Reading a nanobody interface with FlgN

The starting design is a nanobody with no well-defined placement on its target, the flagellar protein FlgN from Solirubrobacterales. Every structure and effect described here is a structural model's prediction, plausible but untested by experiment.

Target sequence: MTVALAAVGPAESTLGPAVIAHLDAQLESARRLLDIVLRQGAAIRRQDVDEVLSRMTDLQGEMEHRGGLELRRTELLTDAGAQLSVAGHAITLDAMTTLLAPHEAAAARQRSAELRGLLGEIGREHAINRALMRQELAFLDHLTRLMSGTADLGYRPPVERPGEGMRVSAPASAHRLLDLEA

Starting nanobody: QVQLQESGGGLVQAGGSLKLSCTASGLTSSISVMGWFRQIARKKREFVASISLSSGRTNYLDSVKGRFIISRDDAKNTLYLQMNSLKPEDTAVYYCAAAFDPLSWWFLDDADYWGQGTQVTVSS

Numbering is sequential along each chain, not by an antibody scheme. Mutations are always in the nanobody, and each variant is built from and compared with the incumbent, the best design so far.

True or false: the A99D, L103G, W106A variant would outperform the starting design? False, it is predicted to underperform. These CDR3 mutations add a charge and strip away two large hydrophobic side chains. Neither design has a reliable placement, so contacts cannot explain the difference.

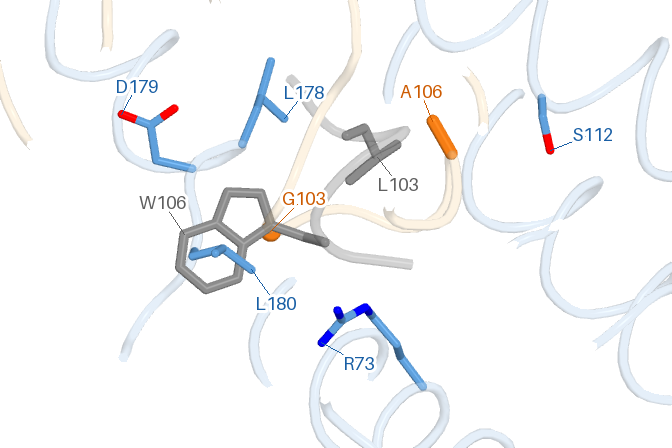
L103G and W106A near target Arg73, Leu178 and Leu180, with the old binder overlaid on the new pose (old side chains gray, new orange, target blue). Here and below, any dashes link polar atoms that lie close in one sampled model; the discussion ignores those that don't recur across predictions.

Is S55N in CDR2, with D101A and F107M in CDR3, expected to enhance or reduce affinity? It is expected to reduce it. The variant loses a charge and an aromatic ring and still finds no definite seat, leaving the cause unclear.

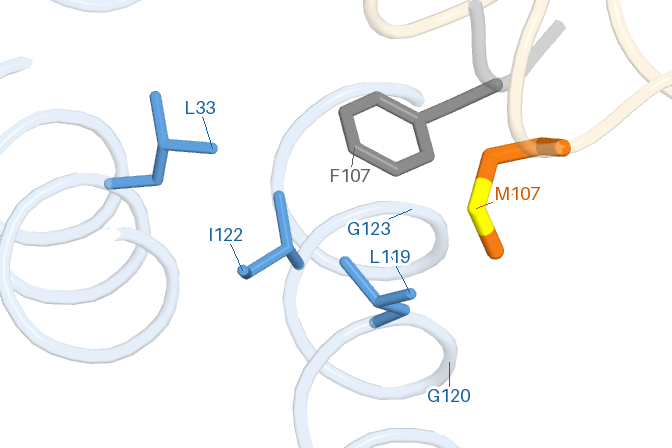
F107M beside target Leu119, Ile122 and Gly123.

Do S52L and S54I in CDR2, with F107I in CDR3, improve predicted binding? Yes, greatly, and this variant becomes the incumbent. The nanobody now has a defined pose, in which Ile107 rests against target Leu119 and Gly123. Glycine leaves room on a helix surface that a compact, branched side chain may fill well. Leu52 only grazes target Glu64 and Ile54 makes no lasting contact, but no mutation can be credited alone.

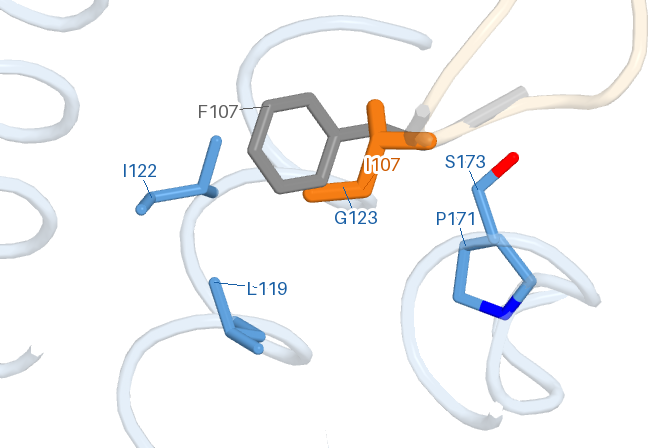
F107I near target Leu119, Ile122 and Gly123, with the old binder overlaid on the new pose.

How do D101L and A111L in CDR3 alter predicted recognition of FlgN? It worsens sharply, and the pose becomes uncertain. In the incumbent, Asp101 lies against target Met56 and hydrogen-bonds to target His126, a bond leucine's side chain cannot make. Ala111 only brushes target Arg130, where extra bulk might also interfere.

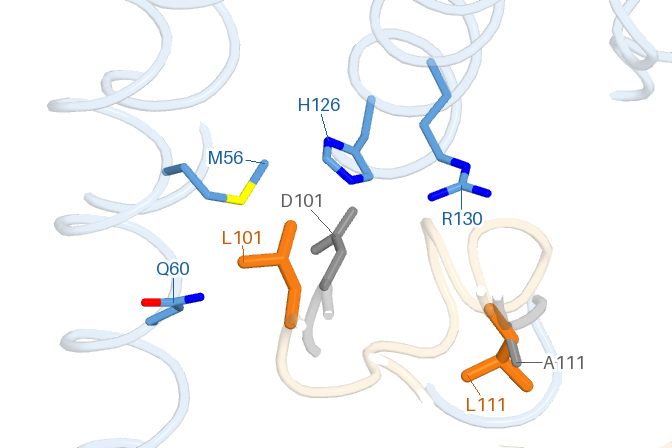
D101L and A111L overlaid on the earlier pose, near target Met56, His126 and Arg130.

What does S55G in CDR2, with W106F and I107F in CDR3, do to predicted affinity? It lowers it greatly, leaving no dependable pose. Glycine lacks the hydroxyl with which Ser55 can hydrogen-bond to target Glu64. Trp106 spans target Met63, Arg66, Leu119, Ser173 and Leu177, which a smaller ring may cover poorly, and position 107 reverts to its original bulk.

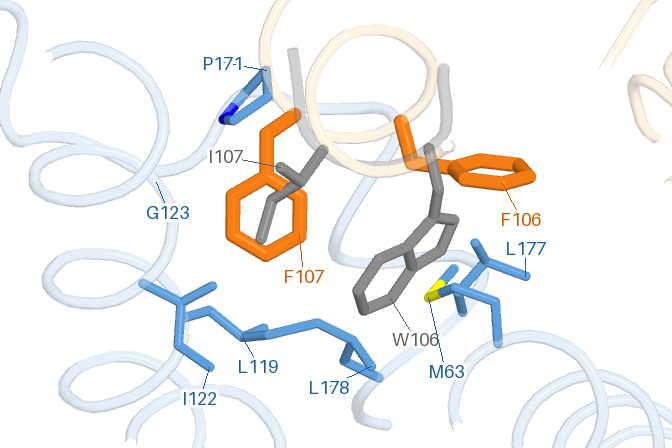
W106F and I107F near target Met63, Leu119 and Gly123.

True or false: L52I in CDR2 with W106Y in CDR3 would outperform the incumbent? False, it is predicted to fall far short. Ile52 grazes target Glu64 just as leucine does, but Tyr106 keeps only target Met63 among the tryptophan's partners. The pose shifts and Ile107 loses target Leu119 and Gly123, suggesting that tryptophan's broad ring helps seat the loop.

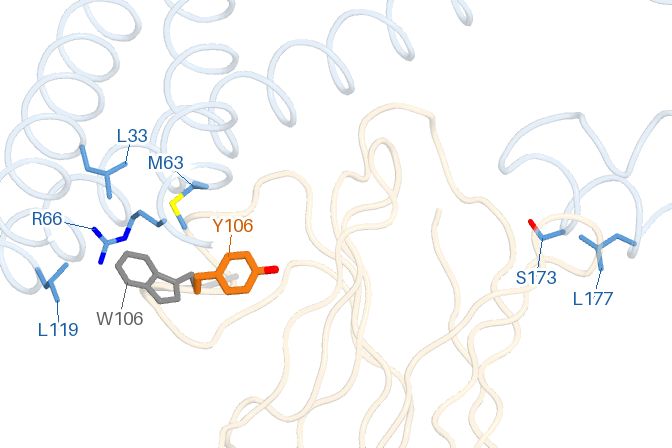
W106Y near target Met63, Arg66 and Leu119.

Are L52N and I54S in CDR2, with L108F in CDR3, expected to enhance or reduce affinity? They are expected to reduce it steeply, with no clear placement remaining. Leu108 nestles against target Gly123 and Ala127, where a rigid ring may not fit. The CDR2 residues have little contact to lose, though making them polar could also matter.

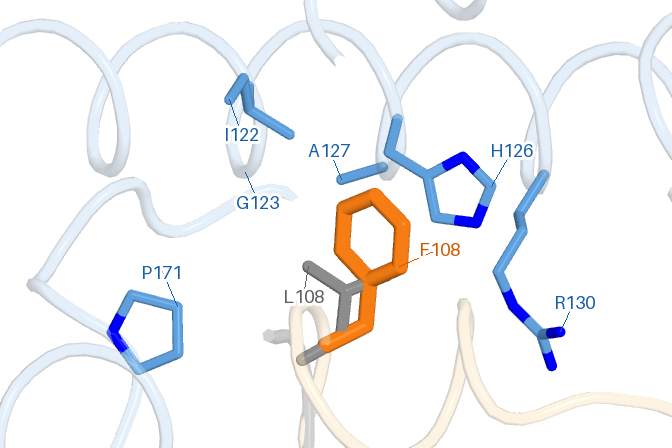
L108F overlaid on the earlier pose, near target Gly123, His126 and Ala127.

Does L52S in CDR2, with W106G and I107F in CDR3, improve predicted binding? No, it makes it much worse. The nanobody docks differently, with Ser52 skimming target Gln60 instead of Glu64, and Phe107 touching target Leu119 and Ile122. Gly106 scarcely reaches target Met63, so the loss of tryptophan's large surface is a likely contributor.

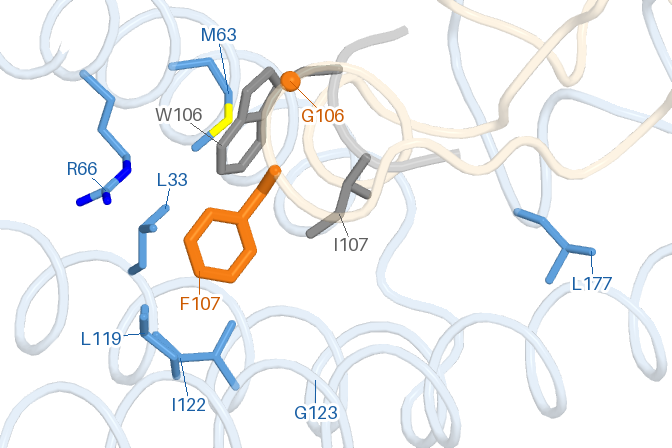
W106G and I107F near target Met63, Leu119 and Ile122.

How do R57K in CDR2 and L103I in CDR3 alter predicted recognition? It deteriorates badly, and the placement becomes unreliable. Arg57 forms a salt bridge with target Glu64 and leans on Gly67, while Leu103 sits among target Leu59, Ile122 and His126. Lysine preserves the charge and isoleucine the hydrophobicity, so shape may be the problem, perhaps isoleucine's branch near the backbone.

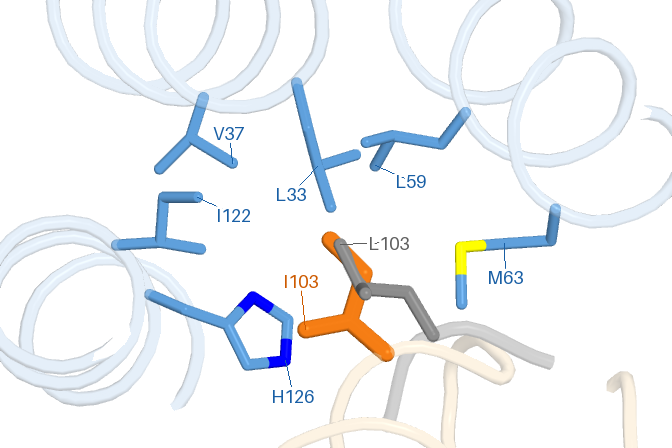
L103I among target Leu59, Ile122 and His126.

What does N59D in CDR2, with P102V and S104I in CDR3, do to predicted affinity? It lowers it drastically, and no firm pose emerges. Asn59 lies just within reach of target Glu70, which could repel aspartate. Pro102 contacts target Met63 and probably stiffens the loop. Ser104 hydrogen-bonds to target His126 and Arg130, which isoleucine's side chain cannot do.

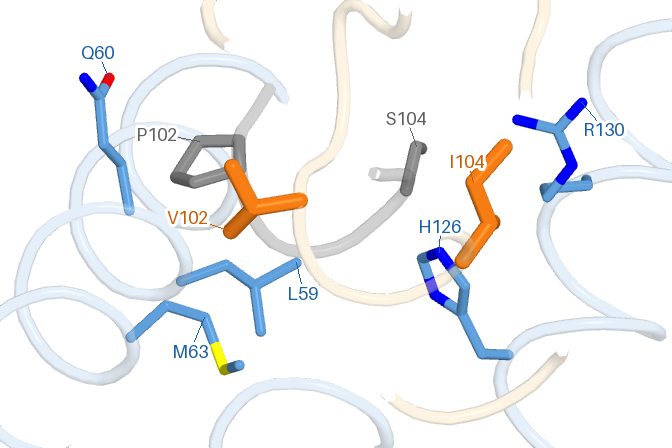
P102V and S104I near target Met63, His126 and Arg130.

True or false: R57K in CDR2, with L108Y and D110N in CDR3, would outperform the incumbent? False, it is predicted to do far worse, without a settled pose. Alongside the lysine swap, another ring replaces Leu108 at target Gly123 and Ala127. Asparagine also removes the charge behind Asp110's salt bridge to target Arg130. Any of these could contribute.

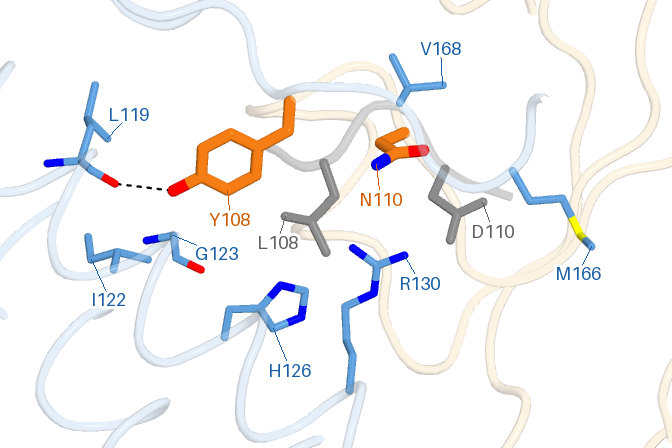
L108Y and D110N near target Gly123, His126 and Arg130.

Are L103Y and W106Q in CDR3 expected to enhance or reduce affinity? They are expected to reduce it heavily. Tyr103 keeps target Ile122 and His126 but trades Leu59 for Pro171. Gln106 retains only target Met63 and adds a backbone hydrogen bond to Arg176. The shifted nanobody gains contacts through Leu52 and Phe100, but its framework Asp62 and Lys65 lose salt bridges to target Arg73 and Glu70. The new contacts apparently cannot compensate.

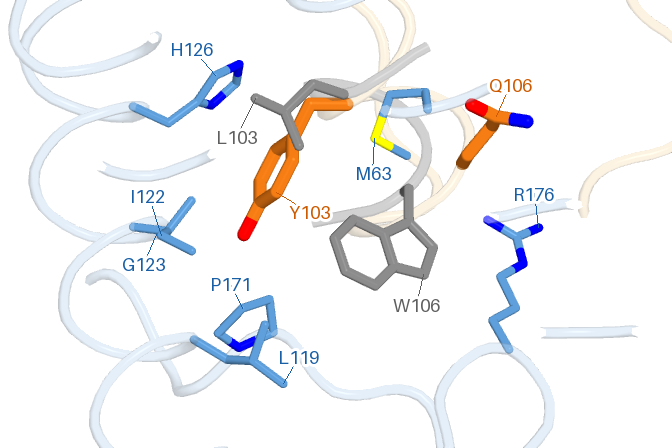
L103Y and W106Q near target Met63, Ile122, His126 and Arg176.

Do F100T and S104T in CDR3 improve predicted binding? No, they weaken it severely, and the pose is no longer trustworthy. Phe100 only brushes target Gln60, whereas Ser104 is engaged with target His126 and Arg130. Threonine keeps the hydroxyl, but its added methyl may crowd that spot. An effect of F100T cannot be excluded.

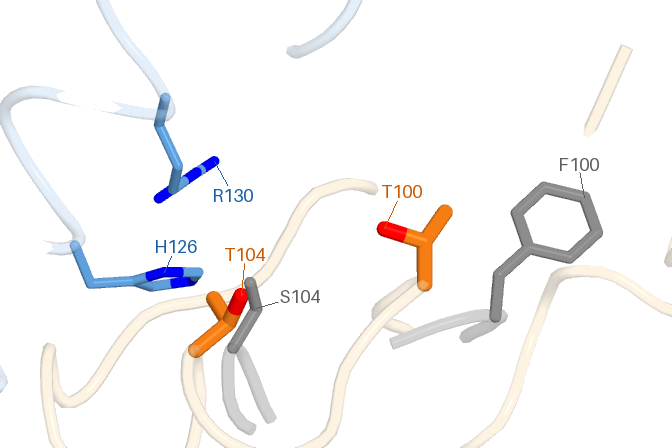
S104T and F100T, with target His126 and Arg130.

How do R57A in CDR2 and A99G in CDR3 alter predicted recognition? It improves, and this variant becomes the incumbent. Ala57 gives up arginine's contacts with target Glu64 and Gly67, and position 99 makes no lasting contact either way. As the pose shifts, Phe100 settles onto target Met56 and Asp101 onto His126, while Ser104 loses its hydrogen bond to that histidine. The smaller residues may let CDR3 seat better, though their roles cannot be separated.

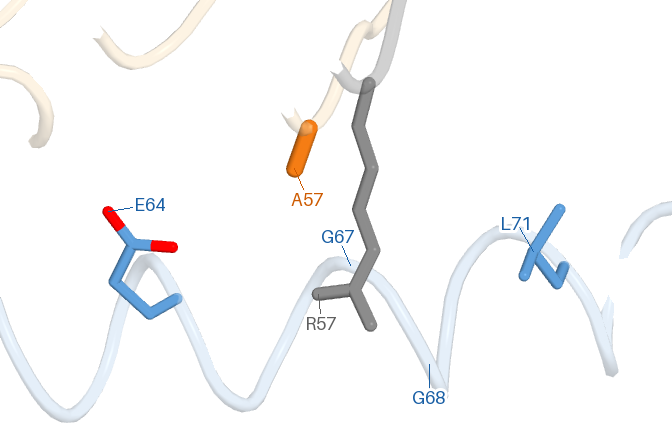
R57A near target Glu64 and Gly67.

What do F100V, W105F and D109E in CDR3 do to predicted affinity? They leave it about unchanged, so the incumbent stays. Val100 loses target Met56 but keeps the backbone hydrogen bond to target Gln60, which needs no particular side chain. Positions 105 and 109 stay clear of steady contact. In the shifted pose, Ser104 regains its bond to target His126 while Asp101 loses its close packing there.

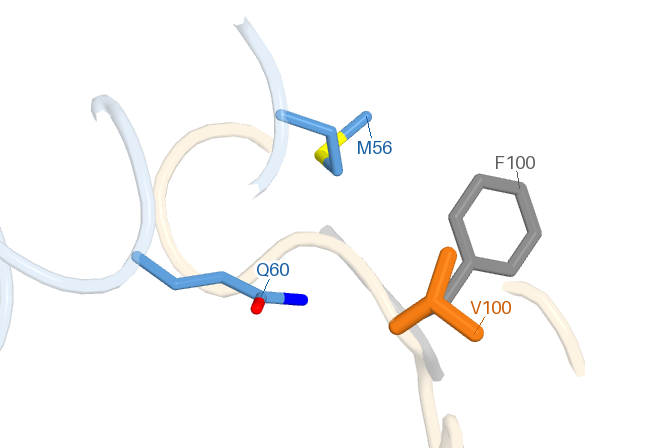
F100V beside target Met56 and Gln60.

The best design overall carries S52L, S54I, R57A, A99G and F107I. It has a confidently modelled interface and is predicted to bind far better than the start.

Its sequence: QVQLQESGGGLVQAGGSLKLSCTASGLTSSISVMGWFRQIARKKREFVASILLISGATNYLDSVKGRFIISRDDAKNTLYLQMNSLKPEDTAVYYCAAGFDPLSWWILDDADYWGQGTQVTVSS

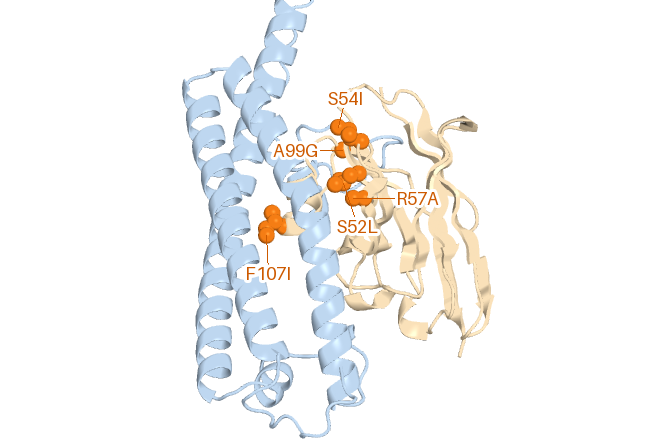
The whole final complex, with FlgN pale blue, the nanobody pale orange and side chains differing from the start as orange spheres.

The predictions favor a hydrophobic CDR3 fitted closely to FlgN's helices. Nanobody Pro102 and Leu103 cover target Leu59 and Met63, with Leu103 also reaching Leu33, Ile122 and His126. Position 106 favors tryptophan against target Met63, Arg66 and Leu119, while aliphatic Ile107 and Leu108 suit the surface around target Gly123.

Polar partners complete the modelled interface. Nanobody Asp101, Asp110 and Asp112 offer negative charge to target Arg130, where the small Ser104 adds a hydrogen bond, and Asp110 also pairs with target Arg134. Ser55 bonds to target Glu64, and framework Asp62 and Lys65 pair with target Arg73 and Glu70.

The predictions allow small residues at nanobody positions 57 and 99 and some variation at 100, 105 and 109. They argue against replacing Leu103 or Trp106, placing rings at 107 or 108, enlarging Ser104, or neutralising Asp101 or Asp110, although each warning rests on mutations made in combination.